# Refining a minibinder against a molybdenum cofactor guanylyltransferase

The starting design was a 92-residue minibinder that laid its β-sheet across helices and loops of the target, the probable molybdenum cofactor guanylyltransferase of *Opitutus terrae*.

Target sequence: MSANASALAGAVLAGGESRRMGRDKARLRLRGETLAQRQVRVLREAGAEPVVIVRRAEQRMSVRAVEQVCDEFVGAGPLAGVQAALKAAAAAGARWIAVLAVDMPAIEAAWFGDLRRACRKGKGAVVRHADGFEPLAAIYPINALATAERRLRRGERSMQRFVAALVRQRKMRVVALPEEERWRVANWNRPEDRDRERRKHA

Starting design: MSRELITLEQFERRVRERGARRYRVYVITDDGRVSTRRLTLRKALRFIRRLHRELGGAPDLYVANYPRSGAHVAALITPEGEINYLIVAPAR

Predicted structure:
């Protein structure tokens, strides 16, 4: 296999249930770019290529230079998005996929740099903190496909249990997140959360 | 792009229709083993037929098409519930 055996693809997960802010979060703008555009940039800065956007079929996404794929398990939550991301990565010849949810605006490229260094052949990397894993800002190996498909076919939607299964299968490396760094994984689920995060880290 | 349930013969036709001289053929087994081969069209089709037979010969495959890369991604699900992926894409 060529030197690109460690090739990393990227996926922005834009189809979640994070619509509580009254708008599609993927279209919210921050500093002159939409959250979706930001997350594509972050993944590209981390060295992911190609980067795709995973969306629901009914979403309208005008990101001209970025391939879009739809999840296939309607209503099955973010695991359906991860399965679609894994298939796209495999189709592109990659061995890993870095996934990033649209509603995690504090994640930067360095986050994926740290995760990438933890990856091994056949193993991705995920952060764990006191409340569990961070599965929507993680790197998955393409050999996670069967686990994702099987769980989706059984109606099992939990991302925590999906990651736990991959860890038991020795397909994931676990990276601890220090308590003082928990702000990096904050979601902007409400306007007040967004404003609070801005003040805390300005 | 929902995946389609198609026959082995339909899948082989789609691979042939890409018109490539060589193909990358990836297999991701149920237990997570990944193998890759670079094969001529004829050898790729023969490999696909053999793999399909060895996995119990389910008559249909769940296939998604990725036009940008030219790849076809097929899920092959055995009667026992094993899920194997076969990815076939043009190669240089």
């Amino acid at each position: 296999m060529s030197a690109n055996a460690s090739a990393l693809a990227g996926a922005v997960l834009a189809g979640g249930e994070s619509r509580r802010m009254g708008r599609d979060k993927a279209r919210l703008r921050l500093r002159g770019e939409t959250l979706a555009q930001r997350q594509v940039r972050v993944l590209r800065e981390a060295g992911a290529e190609p980067v795709v956007i995973v969306r629901r079929a009914e979403q309208r996404m005008s990101v001209r230079a970025v391939e879009q794929v739809c999840d296939e398990f309607v209503g099955a939550g973010p695991l359906a998005g991860v399965q679609a991301a894994l298939k796209a990565a495999a189709a592109a010849g990659a061995r890993w996929i870095a996934v990033l949810a649209v509603d995690m605006p504090a994640i930067e490229a360095a986050w994926f740099g740290d995760l990438r260094r933890a990856c091994r052949k056949g193993k991705g990397a995920v952060v764990r903190h006191a409340d569990g894993f961070e599965p929507l800002a993680a790197i998955y190996p393409i050999n996670a496909l069967a686990t994702a498909e099987r769980r989706l076919r059984r109606g099992e939607r939990s991302m925590q249990r999906f990651v736990a299964a991959l860890v038991r299968q020795r397909k994931m490396r676990v990276v601890a997140l220090p308590e003082e760094e928990r702000w990096r994984v904050a979601n902007w689920n409400r306007p007040e959360d967004r404003d609070r995060e801005r003040r805390k880290h300005a | 792009m929902s995946r389609e349930l198609i026959t082995l013969e339909q899948f082989e036709r789609r691979v042939r229709e890409r018109g490539a001289r060589r193909y990358r053929v990836y297999v991701i087994t149920d237990d997570g083993r990944v193998s890759t081969r670079r094969l001529t069209l004829r050898k790729a089709l023969r490999f696909i037929r053999r793999l399909h037979r060895e996995l119990g010969g389910a008559p249909d495959l769940y296939v998604a098409n990725y036009p940008r890369s030219g790849a076809h991604v097929a899920a092959l699900i055995t009667p026992e519930g094993e899920i194997n992926y076969l990815i076939v894409a043009p190669a240089r």

The binder's Tyr66, Ala71, Val73 and Ile87 covered the target helix carrying Lys87, Ala88, Ala90 and Ala91. Its Ile28, Val34, Ile77, Ile83 and Tyr85 met a second target stretch, from Ile142 to Arg153, while Arg3 and Asp30 formed salt bridges from binder loops. All structures here were predicted, and every effect on binding was computed from them rather than measured.

## Trial 1: Y62M

The binder's Tyr62, on strand 4, only grazed the target's Arg153 before being replaced with methionine. Predicted affinity decreased sharply, and the start remained the working design.

The binder adopted a different pose, with Met62 against the target's Pro191 and Asp195. The aromatic ring may have supported the original arrangement, although its slight contact did not explain so large an effect.

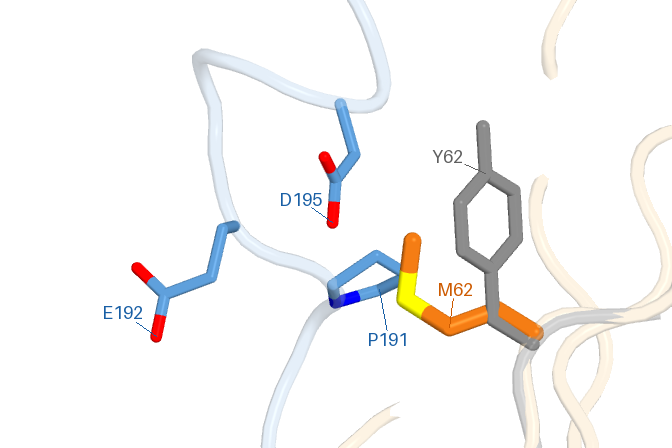
Y62M near target Pro191, Glu192 and Asp195, with the old binder laid onto the new pose (old side chain gray, new one orange, target residues blue). In every panel, a dashed line is a polar contact in that particular model; the text goes by what most predictions agree on, which may be fewer bonds.

## Trial 2: S69T

Ser69, in a binder loop, hydrogen-bonded to the backbone of the target's Ala91. Changing it to threonine added a methyl group. The variant came out ahead in the prediction and became the working design.

Thr69 lost the hydrogen bond and merely brushed the target's Ala91 and Ala92, so the contacts did not explain the gain. Perhaps the branched side chain steadied the loop.

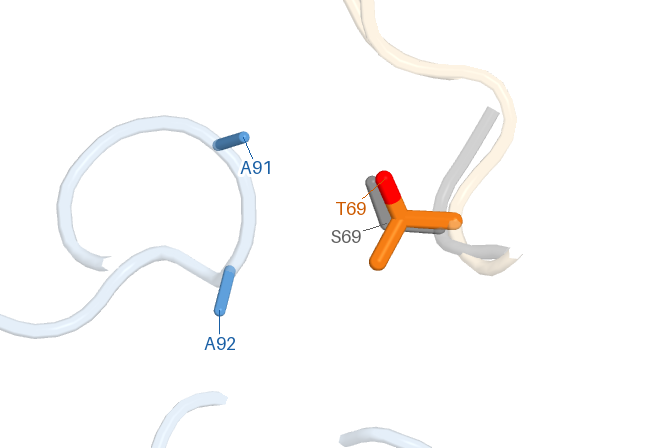
S69T beside target Ala91 and Ala92.

## Trial 3: R3N

Asparagine replaced the binder's loop residue Arg3, which formed salt bridges with the target's Glu72 and Glu149 while lying near its positive Lys87 and Arg153. The mutation was predicted to be very harmful and was dropped.

Asn3 hydrogen-bonded to Glu72 and Lys87 but no longer reached Glu149, and the binder's Ile28 and Gly32 lost contact with the target's Asn143. The side chain was probably too short to span this charged patch.

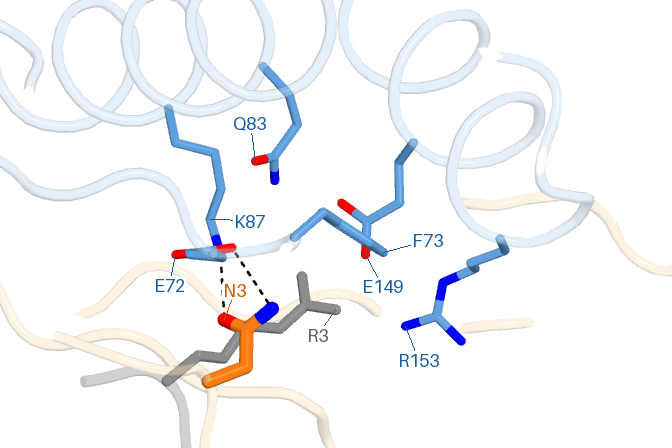
R3N among target Glu72, Lys87, Glu149 and Arg153.

## Trial 4: Y66F

This mutation removed the hydroxyl from the binder's Tyr66, a strand 4 residue resting on the target's Lys87, Ala88 and Ala91. The variant was far inferior by the score and was set aside.

The binder could no longer be placed reliably, so any new contacts were doubtful. The hydroxyl may have suited a partly exposed site, but no hydrogen bond to the target accounted for its importance.

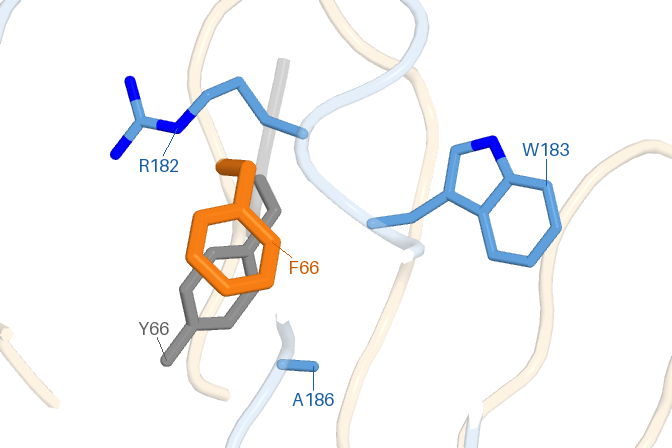
Y66F with target Arg182, Trp183 and Ala186, the old binder laid onto the new pose.

## Trial 5: G32H

Histidine was placed at Gly32 on binder strand 3, whose backbone hydrogen-bonded to the target's Asn143. A large decrease in predicted affinity followed, so glycine stayed.

His32 kept that bond and added packing and hydrogen bonds with the target's Asn143 and Lys171. Extra contacts need not mean a better design: glycine allows backbone shapes that other residues resist, and strain may have outweighed the additions.

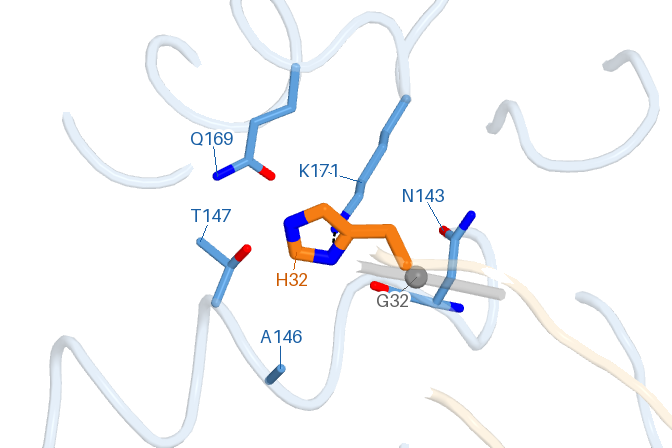
G32H near target Asn143, Ala146 and Lys171.

## Trial 6: D30M

The binder's Asp30, a loop residue salt-bridged to the target's Arg150, became methionine. This variant came out behind in the prediction and was not kept.

Met30 lay against Arg150 but could not pair with its charge, and the binder's Val34 lost contact with the target's Ile142. Nonpolar packing was apparently a poor substitute for the salt bridge.

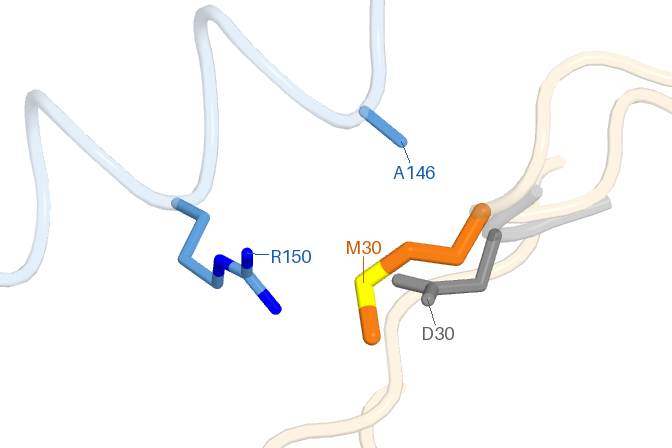
D30M beside target Ala146 and Arg150.

## Trial 7: R24M

Arg24, on binder strand 2, had no consistent contact with the target and was exchanged for methionine. The prediction marked this as strongly harmful, leaving the working design unchanged.

Met24 found no steady partner either. Contacts shifted elsewhere, including loss of the hydrogen bond from the binder's Tyr26 to the target's Gly93 backbone, but none clearly explained the drop. Arginine may have mattered indirectly, through the binder's fold or charge.

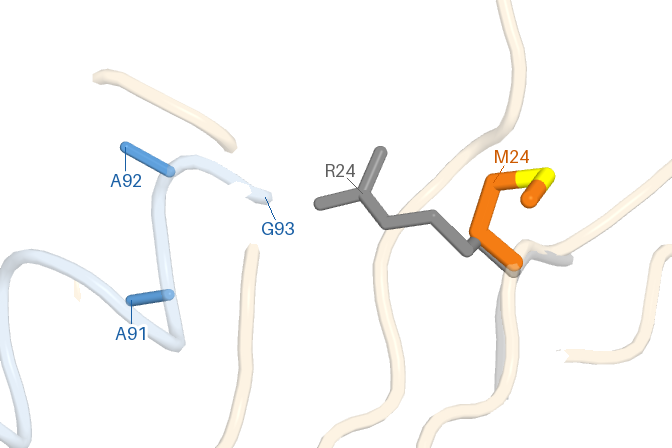
R24M with target Ala91, Ala92 and Gly93.

## Trial 8: A64Q

On binder strand 4, glutamine replaced Ala64, whose methyl group scarcely reached the target's Lys87. Predicted affinity increased, and A64Q joined S69T in the working design.

Gln64 hydrogen-bonded to Lys87, while the binder's Tyr26 switched its hydrogen bond from the backbone of the target's Gly93 to that of Ala94. A long, neutral side chain able to accept a bond from lysine probably made better use of this space.

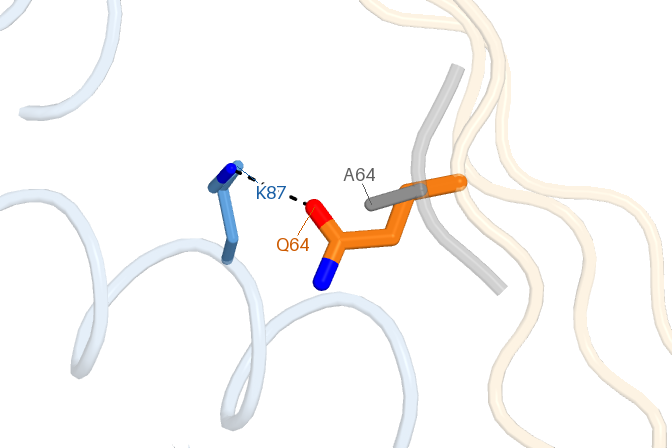
A64Q next to target Lys87.

## Trial 9: Y26M

The binder's Tyr26, on strand 2, now lay against the target's Ala90, Gly93 and Arg95, hydrogen-bonding to Arg95 and the Ala94 backbone. Methionine took its place. The variant was superior by the score, and the mutation was carried forward.

Met26 touched only Gly93, but the binder's Arg24 gained a hydrogen bond to the target's Ala91 backbone, and its Thr36 gained one to Arg95. A slimmer, flexible side chain may have let these neighbors settle against the target.

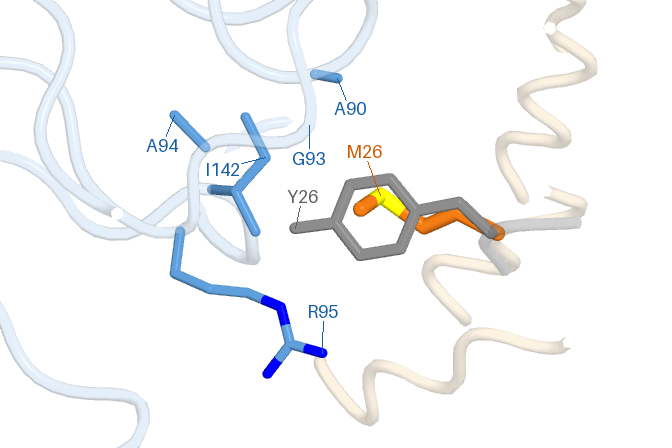
Y26M among target Ala90, Gly93, Ala94 and Arg95.

## Trial 10: R3Y

The binder's Arg3, still bridging the target's Glu72 and Glu149, was changed to tyrosine. Predicted affinity held about level, and arginine was retained.

Tyr3 packed against and hydrogen-bonded to the target's Lys87 and Glu149, while the binder's Met1 and Ser2 took up contact with Glu72. Set beside R3N, this suggested that reaching Glu149 mattered more than carrying a positive charge.

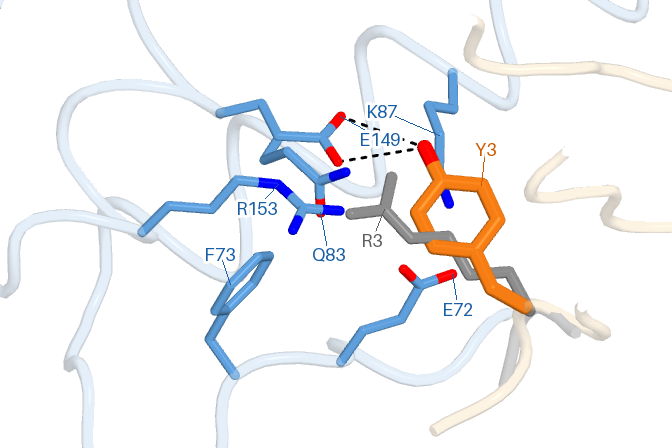
R3Y among target Glu72, Lys87, Glu149 and Arg153.

## Trial 11: G81Q

Glutamine was introduced at Gly81, on binder strand 6, which lay just within reach of the target's Arg150. The mutation was predicted to be harmless but offered no advantage, and it was left out.

Gln81 only skimmed the target's Arg150 and Arg153. This position seemed to have room for a side chain without giving glutamine a firm partner.

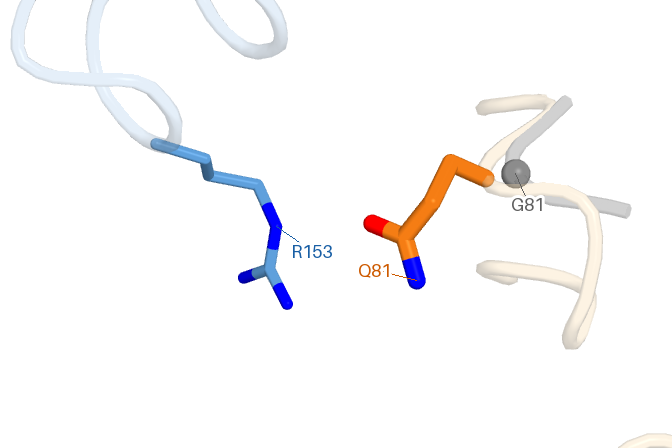
G81Q near target Arg153.

## Trial 12: T29V

Thr29, on binder strand 2, made no lasting target contact. Valine swapped its hydroxyl for a methyl group. The two designs came out roughly even in the prediction, so threonine stayed.

Val29 also stayed clear of the target, and its similar shape probably preserved the strand. The binder's Val34 and Thr36 lost contact with the target's Arg95 at little apparent cost.

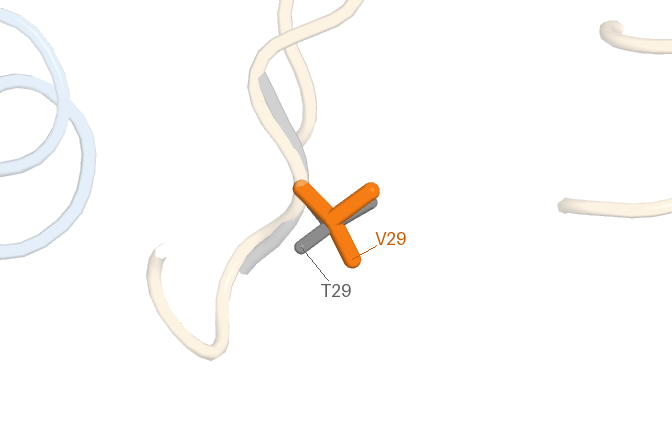
T29V, with no target residue close enough to be drawn.

## Trial 13: I77K

Lysine replaced Ile77, which leaned from binder strand 5 onto the target's Arg153. Predicted affinity decreased, and the working design kept isoleucine.

Lys77 made no steady target contact. Isoleucine can rest on the hydrocarbon part of an arginine, whereas lysine was probably repelled by the matching charge.

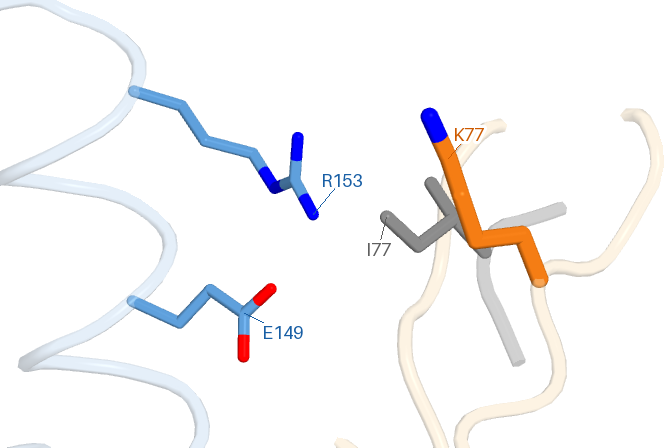
I77K with target Glu149 and Arg153.

## Trial 14: I28L

The binder's Ile28, on strand 2, sat against the target's Ile142 and Asn143 and was changed to its isomer, leucine. The variant fell slightly behind in the prediction and was not adopted.

Leu28 kept Ile142 but traded Asn143 for the target's Leu145. Isoleucine branches nearer the backbone, which favors strands and may have fitted this spot a little better.

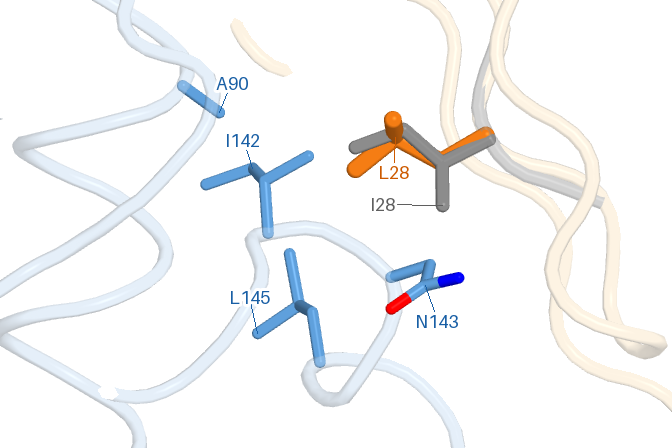
I28L among target Ala90, Ile142, Asn143 and Leu145.

## The final design and what the target wants

The best design overall was S69T/A64Q/Y26M, which came out far ahead of the start in the prediction and had a confidently modelled interface.

Final design: MSRELITLEQFERRVRERGARRYRVMVITDDGRVSTRRLTLRKALRFIRRLHRELGGAPDLYVQNYPRTGAHVAALITPEGEINYLIVAPAR

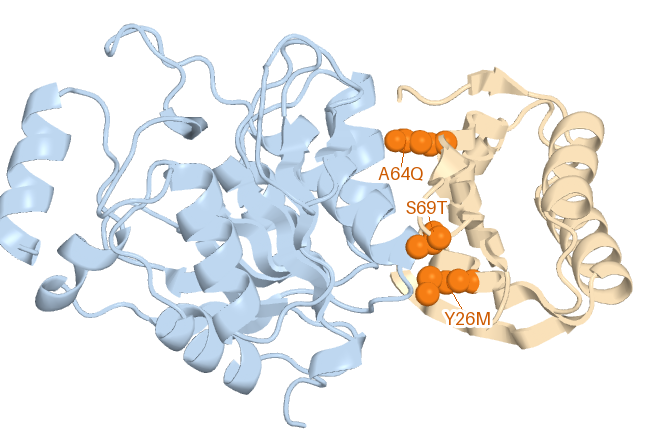
The final complex, with the target pale blue, the binder pale orange and the side chains of S69T/A64Q/Y26M as orange spheres.

The predictions favored a largely nonpolar sheet face with well-placed polar partners. Binder Tyr66, Ala71, Val73 and Ile87 covered the target's alanine-rich helix, with Gln64 bonding to its Lys87. Binder Ile28, Val34, Ile77, Ile83 and Tyr85 covered the target stretch from Ile142 to Arg153. Around these, the preferred binder residues were an acid at 30 facing target Arg150, methionine at 26, threonine at 69, and a side chain at 3 long enough to bond with target Glu149.

The predictions argued against putting a positive charge at binder position 77, adding bulk at Gly32 or removing the Tyr66 hydroxyl. They also favored keeping the binder's Arg24 and Tyr62, whose replacement by methionine was costly even though they had little or no target contact when tested.